# A minibinder against a phage tail assembly chaperone

The starting design is a helical minibinder of 74 residues with no reliably predicted way of sitting on its target, the phage tail assembly chaperone (TAC) from Bacillota. All structures and effects described here come from computation, not from experiment.

Target sequence: MRYTEFKVGEREFKLRLGAGEIVNLEKKLGKNPLDILMNVEKGELPKIGDTLTILHAAMQKFHHGMTMEKVYQLYDEYVDEGNTYTDLIPVILEVFKVSGFFKEAQIEGK

Starting design: SEVDHQMYIAGLLALEGLGVPEKDAEAIMKAYESGKSIEEILRMVEKKPKVNLKYVRIILEVVELIKQMLEAEQ

The predicted pose of the binder on its target:
Amino acid sequence: MRYTEFKVGEREFKLRLGAGEIVNLEKKLGKNPLDILMNVEKGELPKIGDTLTILHAAMQKFHHGMTMEKVYQLYDEYVDEGNTYTDLIPVILEVFKVSGFFKEAQIEGK
Amino acid sequence: SEVDHQMYIAGLLALEGLGVPEKDAEAIMKAYESGKSIEEILRMVEKKPKVNLKYVRIILEVVELIKQMLEAEQ
Repeated sequence: MRYTEFKVGEREFKLRLGAGEIVNLEKKLGKNPLDILMNVEKGELPKIGDTLTILHAAMQKFHHGMTMEKVYQLYDEYVDEGNTYTDLIPVILEVFKVSGFFKEAQIEGK
Repeated sequence: SEVDHQMYIAGLLALEGLGVPEKDAEAIMKAYESGKSIEEILRMVEKKPKVNLKYVRIILEVVELIKQMLEAEQ
């Protein structure tokens, strides 16, 4: 199964959105998850709330019992280690890539 | 094409919104539109003190994904 990794301290998490997670995520966001990227047309990065909601959804397939409260705690630890909100954006982009949001040929086109 | 133009404008607005100087943002997006890789573009601007390379990388990756989304719909 395709996944990407997300590290906080010495812990590594496997991230992947399956079909069920995508459907749930659309309901929680009230929009297509890829729409968070459209803020770039306004000169803005995706909102932190949307980013953390996606991160939470991406943890569900491999990390049963991961709650939004625990995700907020992980974010605080992530920042305490010297990371910033913007460091999460490449993580979320990789989640989209491994979760089937793009055709395989487009993913391989470098 | 309209997708290429849309992404050029979106990339310019995003880079300038994050503090990249207008002249540098234009050079970055012209290089991207011409087909240069993200790594080539980063090397092009790596010595410019007002250009945050992290922001350039993020915006170009976002622009590339949006472009792929729009082109797949056509």

Each mutant is made from the running best and compared with it.

## The binder's helices 1 and 4

The first mutant changes alanine 72 to tryptophan, near the end of helix 4, and computed binding is essentially unchanged. Neither version docks reliably, so there are no contacts to interpret, and the starting design remains the running best.

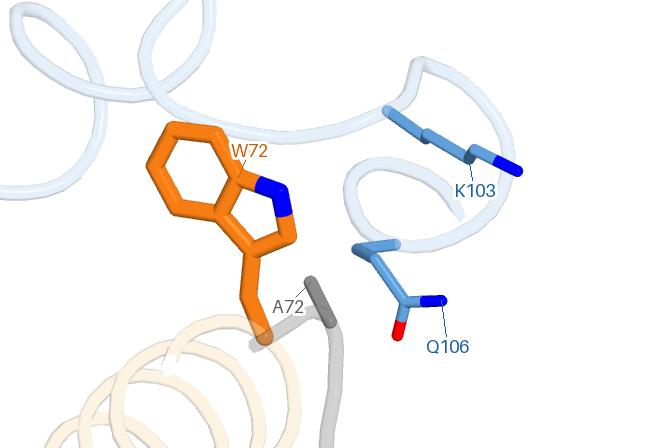
Alanine 72 to tryptophan near the target's Lys103 and Gln106, with the old side chain gray, the new one orange and target residues blue. Throughout, dashed lines are the polar contacts of just the one model drawn; the description keeps to bonds found in a majority of the models.

Next come alanine 14 to tyrosine in helix 1, with leucine 65 to glycine and glutamate 73 to methionine in helix 4. The predicted effect is neutral. The binder's placement is still uncertain, so this says little about these positions, and the mutations are dropped.

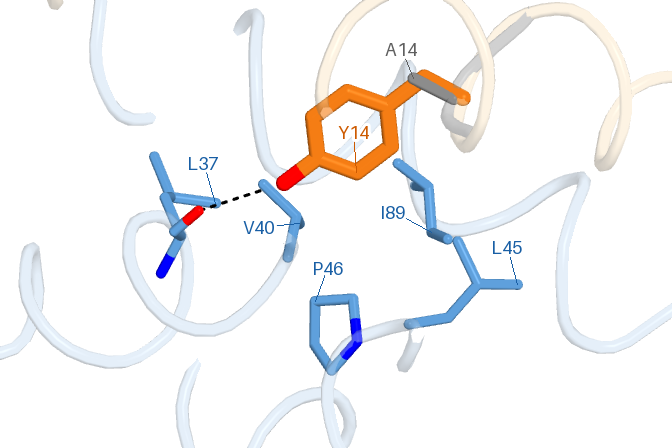
Alanine 14 to tyrosine, with the old binder laid onto the new pose near the target's Leu37, Val40, Leu45 and Ile89.

With glycine 17 to arginine and leucine 18 to phenylalanine in helix 1, plus isoleucine 59 to valine in helix 4, computed binding goes up sharply. The binder now has a defined position. Its Arg17 hydrogen-bonds to the backbone of the target's Lys42 and rests against Gly43, while its Phe18 lies across the target loop of Gly43, Glu44 and Leu45. Val59 only grazes the target's Val40.

A glycine-containing loop leaves backbone accessible, which plausibly suits a flat ring and a long hydrogen-bond donor, though no single mutation can be credited. All three enter the running best.

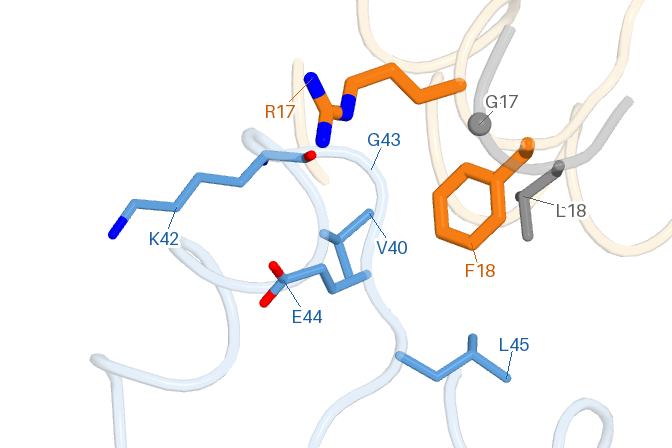
Leucine 18 to phenylalanine and glycine 17 to arginine beside the target's Val40 and Lys42 through Leu45.

## Along the target's Pro90 helix

Glutamate 61 to methionine, alone in helix 4, is expected to help. The glutamate only brushes the target's Pro90 and Leu93, whereas methionine settles against both, probably because a flexible nonpolar chain suits this hydrophobic patch better than a carboxylate does.

The rest of the binder adjusts. Arg17 gains a hydrogen bond to the backbone of the target's Glu41, and Phe18 and Arg57 reach the target's Val40 and Pro90, respectively. Ile58 leaves the target's Thr86, and Ile66 its Glu41. Met61 is carried forward.

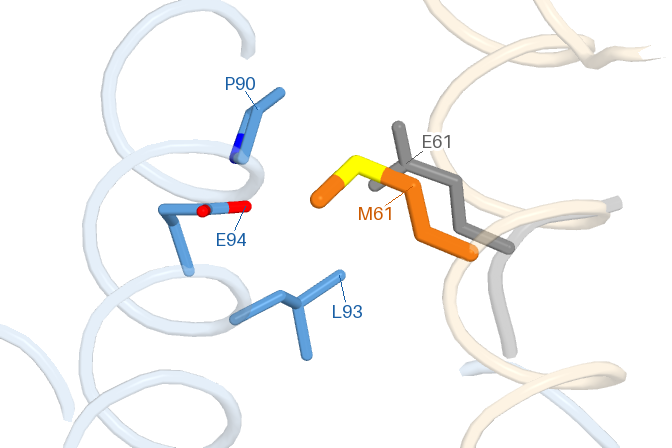
Glutamate 61 to methionine beside the target's Pro90, Leu93 and Glu94.

The next mutant combines phenylalanine 18 to serine, tyrosine 32 to histidine, lysine 54 to tyrosine and leucine 65 to tyrosine. The predicted effect is strongly negative, and the docking becomes unreliable. Serine removes the ring that covers the target loop. In helix 4, Tyr54 cannot replace the lysine's salt bridge to the target's Asp87, and Tyr65 brings a larger, more polar group to where leucine meets the target's Leu37, Leu93, Lys97 and Phe102. Any of these could be responsible. Position 32, in helix 2, has no lasting contact to lose.

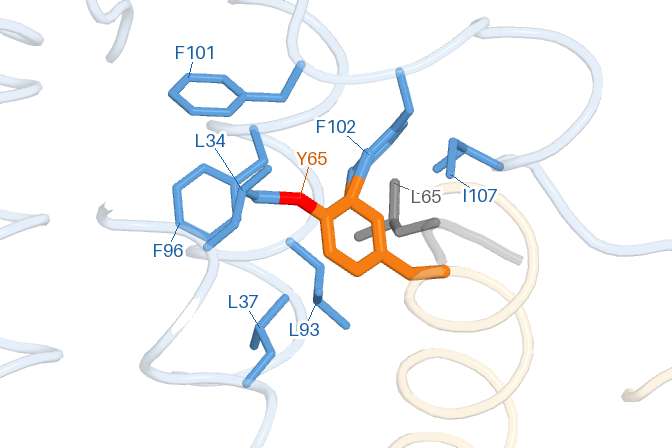
Leucine 65 to tyrosine among target residues including Leu34, Leu37, Leu93, Phe96 and Phe102.

For lysine 54 to glycine, isoleucine 58 to lysine, methionine 61 to glutamate and glutamine 68 to tyrosine, all in helix 4, computed binding goes down steeply. No dependable pose remains. The mutant gives up the salt-bridging lysine, reverses the helpful mutation at 61 and puts a charge where Ile58 meets the target's nonpolar Val40, Ile89 and Pro90. It also replaces the glutamine resting on the target's Phe102. These costs cannot be separated.

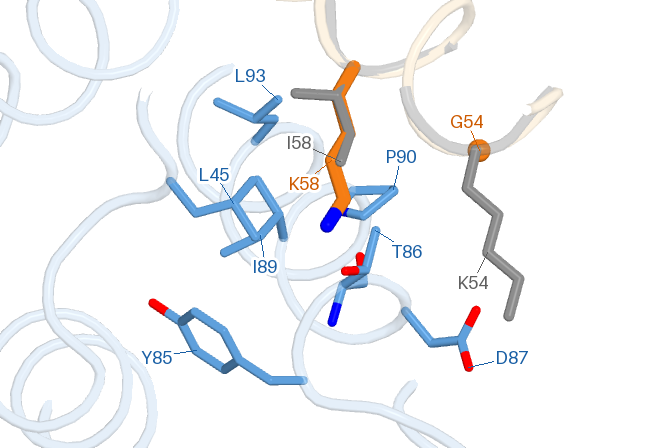
Isoleucine 58 to lysine and lysine 54 to glycine, laid onto the earlier pose near the target's Thr86, Asp87, Ile89 and Pro90.

## The target's stretch from Val40 to Leu45

Alanine 10 to glutamine, arginine 17 to histidine, glutamate 33 to lysine and arginine 57 to lysine are together expected to hurt considerably. His17 still lies against the target's Lys42 and Gly43, but the hydrogen bond to the Glu41 backbone is gone. Binder positions 10 and 57 keep their respective contacts with the target's Glu41 and Pro90, and position 33 makes no steady contact either way. Histidine's shorter reach is a reasonable suspect, although it is not isolated.

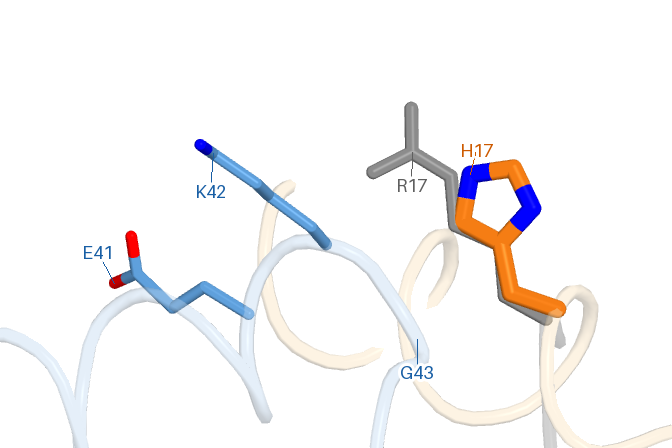
Arginine 17 to histidine beside the target's Glu41, Lys42 and Gly43.

With alanine 10 to serine, phenylalanine 18 to tyrosine and lysine 54 to methionine, computed binding goes down. This is despite new hydrogen bonds, from Ser10 to the target's Glu41 and from Tyr18 to the target backbone at Val40 and Glu44, and a restored contact between the binder's Ile66 and that same glutamate.

Met54, however, touches the target's Pro90 instead of Thr86 and forfeits the Asp87 salt bridge. The binder's Tyr55 also loses the target's Leu45 and Thr86, and its Ile58 loses the target's Val40. Hydrogen bonds that replace bonds to water often yield little, and these may not cover the losses.

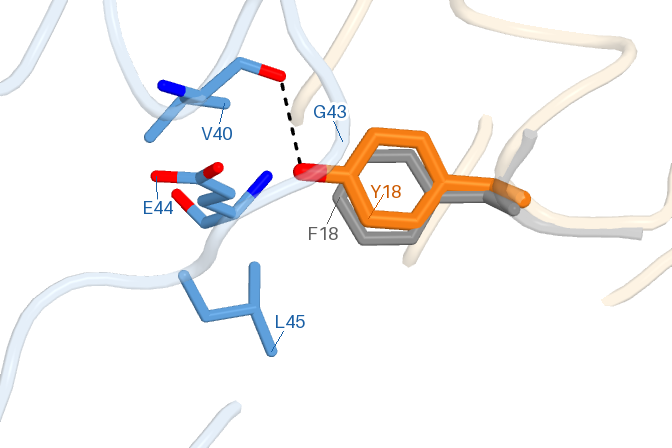
Phenylalanine 18 to tyrosine beside the target's Val40, Gly43, Glu44 and Leu45.

Another mutant carries leucine 13 to tyrosine and glutamate 16 to lysine in helix 1, with tyrosine 55 to isoleucine and valine 62 to threonine in helix 4. Its predicted effect is positive. Tyr13 reaches the target's Lys42, where leucine has no consistent partner, while position 16 still lacks one. Ile55 only skims the target's Leu45, whereas tyrosine rests on both Leu45 and Thr86. Thr62, shaped much like valine, keeps the target's Leu37 and Val40 but loses Leu93.

Elsewhere, Arg17 moves its backbone hydrogen bond from the target's Glu41 to Lys42, and Ile58 and Ile66 regain the target's Thr86 and Glu41, respectively. The gain may come from the ring lying against a lysine or from this reseating. All four mutations join the running best.

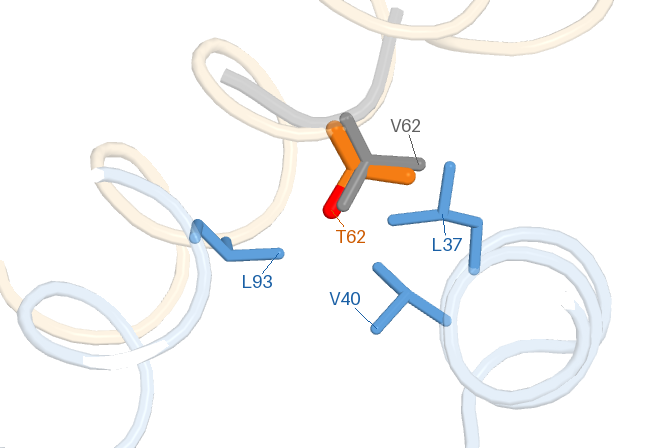
Valine 62 to threonine near the target's Leu37, Val40 and Leu93.

## Around the target's Leu37 and Glu41

Combining alanine 14 to tyrosine, methionine 61 to asparagine and isoleucine 66 to tyrosine sends computed binding far down and leaves the placement uncertain. In the running best, Ala14 sits against the target's Glu41, and Ile66 against its Leu37 and Glu41, so tyrosines may crowd that helix. Asparagine is also short and polar for the patch that Met61 covers.

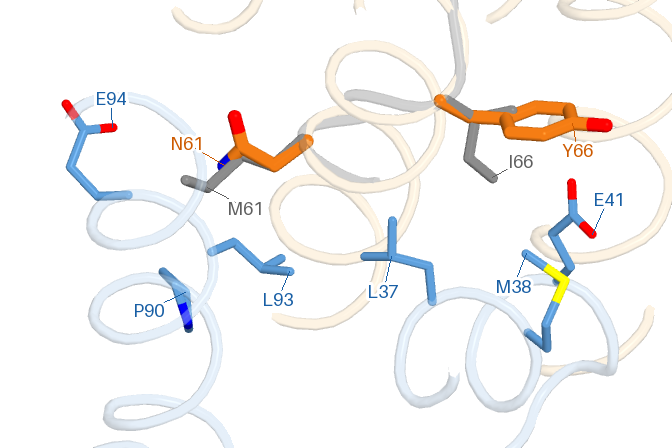
Methionine 61 to asparagine and isoleucine 66 to tyrosine, laid onto the earlier pose near the target's Leu37, Glu41, Pro90 and Leu93.

Isoleucine 66 to leucine, on its own, is expected to make little difference. Leucine keeps the contact with the target's Leu37 and lets go of Glu41, which suggests that the latter contact is dispensable here. The running best retains isoleucine.

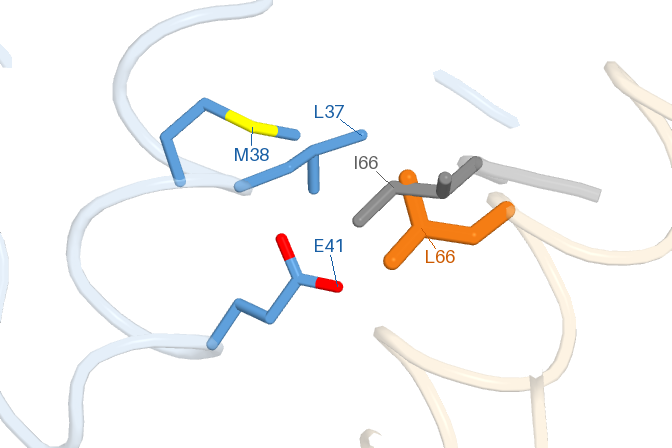
Isoleucine 66 to leucine beside the target's Leu37, Met38 and Glu41.

## The centre and margins of the interface

For histidine 5 to lysine, alanine 14 to tyrosine and lysine 54 to arginine, the predicted effect is large and negative, with no reliable docking. His5, in helix 1, has no regular target partner. Lys54 hydrogen-bonds to the target's Thr84, lies along Thr86 and Asp87, and forms a salt bridge with the latter. Arginine preserves the charge but alters the geometry, and Tyr14 again adds bulk opposite the target's Glu41. Either could explain the result.

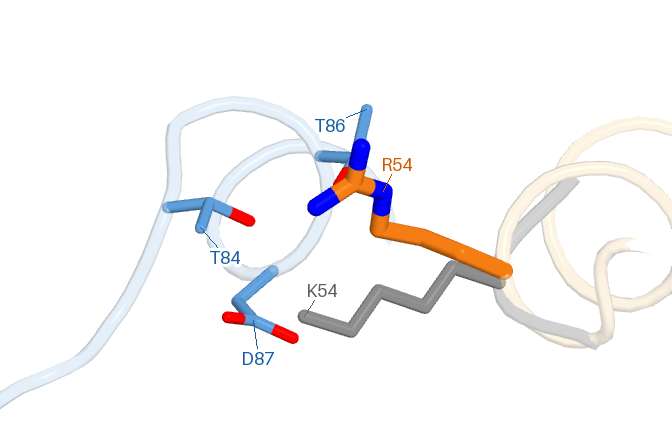
Lysine 54 to arginine, laid onto the earlier pose beside the target's Thr84, Thr86 and Asp87.

Histidine 5 to lysine, phenylalanine 18 to leucine, leucine 65 to glycine and alanine 72 to glutamate are jointly expected to hurt badly. The binder loses its defined position. His5 and Ala72 are peripheral, with the alanine just brushing the target's Lys103, so the likelier causes are the missing ring at 18 and the missing side chain at 65.

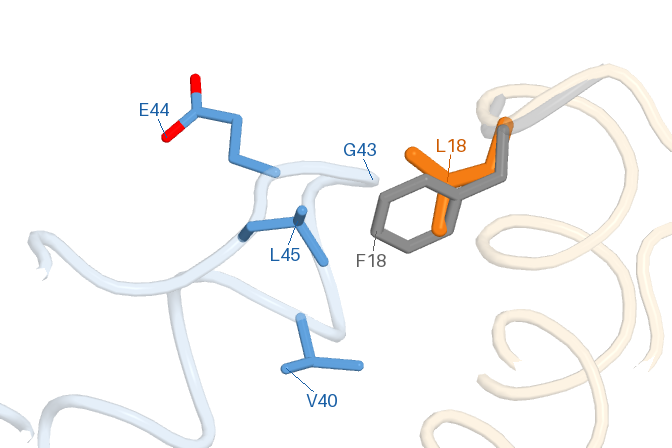
Phenylalanine 18 to leucine, laid onto the earlier pose near the target's Val40, Gly43, Glu44 and Leu45.

With isoleucine 58 to glutamate alone, computed binding goes down sharply and the pose becomes uncertain. The isoleucine nestles among the target's Val40, Thr86, Ile89 and Pro90. A carboxylate there would presumably shed its water without finding a compensating charge.

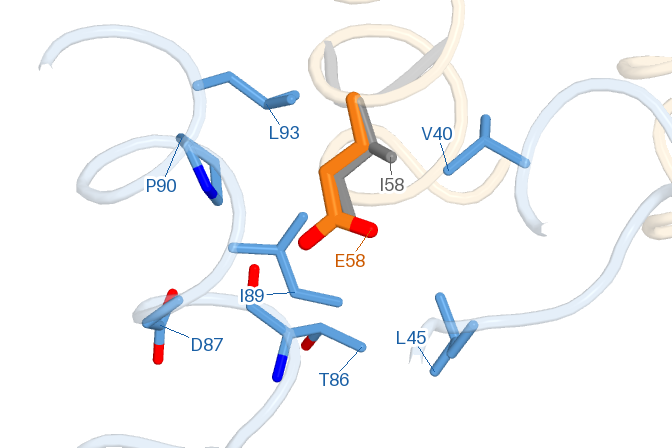
Isoleucine 58 to glutamate, laid onto the earlier pose among the target's Val40, Thr86, Ile89 and Pro90.

Serine 37 to glutamate, in a binder loop, leaves computed binding about level. Neither residue engages the target consistently, which probably explains the tolerance, although Arg17 stops resting against the target's Lys42. The mutation is not kept.

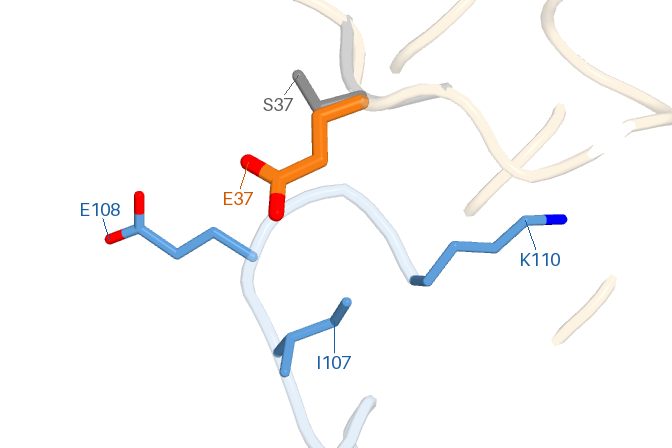
Serine 37 to glutamate with the target's Ile107, Glu108 and Lys110.

Leucine 65 to glycine, by itself, has a strongly negative predicted effect, and the binder no longer docks reliably. The leucine spans the target's Leu37, Leu93, Lys97 and Phe102. Glycine probably leaves a cavity and may also loosen helix 4. The same mutation goes unnoticed in the second mutant, presumably because there is no settled interface to lose at that stage.

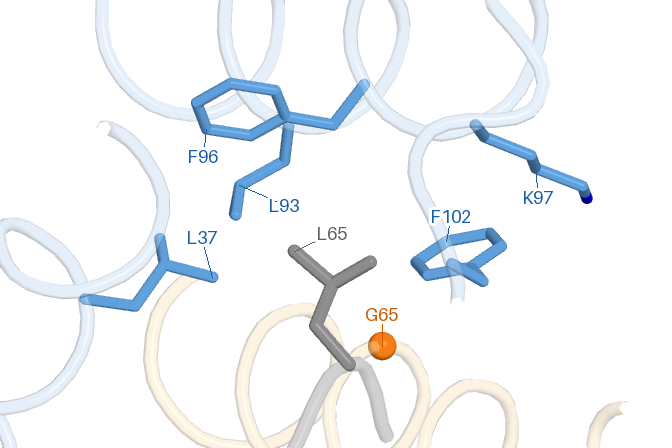
Leucine 65 to glycine among the target's Leu37, Leu93, Phe96, Lys97 and Phe102.

## The whole interface

The overall best is the ninth mutant, with a confidently modelled interface and computed binding far above the start. It carries Tyr13, Lys16, Arg17, Phe18, Ile55, Val59, Met61 and Thr62.

Final design: SEVDHQMYIAGLYALKRFGVPEKDAEAIMKAYESGKSIEEILRMVEKKPKVNLKIVRIVLMTVELIKQMLEAEQ

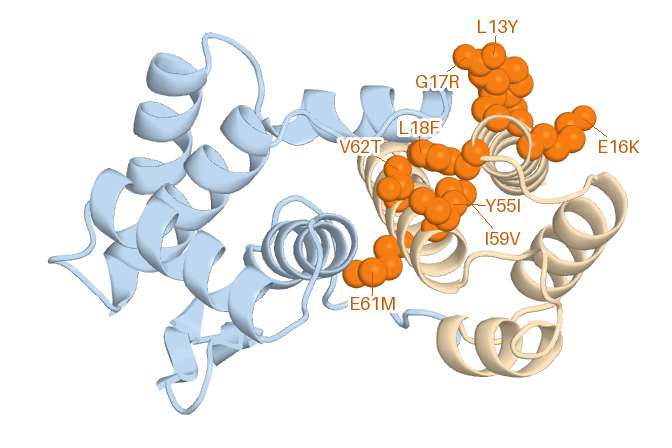
The final complex, with the target pale blue, the binder pale orange and side chains that differ from the start as orange spheres.

The predictions favor a largely nonpolar face on the binder's helix 4, set against the target's Leu37, Val40, Ile89, Pro90, Leu93 and Phe102. Single mutations support hydrophobic side chains at binder positions 58, 61 and 65. Arg57, Thr62, Gln68 and Met69 extend that face, and either isoleucine or leucine serves at 66.

Less directly, the combined mutants favor phenylalanine at 18 over the target's Gly43 loop, arginine at 17 reaching the nearby backbone, and lysine at 54 paired with the target's Asp87. Tyrosine at 13 may add support. The predictions argue against glutamate at 58 or 61, glycine at 65 and probably a bulky residue at 14, and against gaining hydrogen bonds at the expense of existing packing and the salt bridge.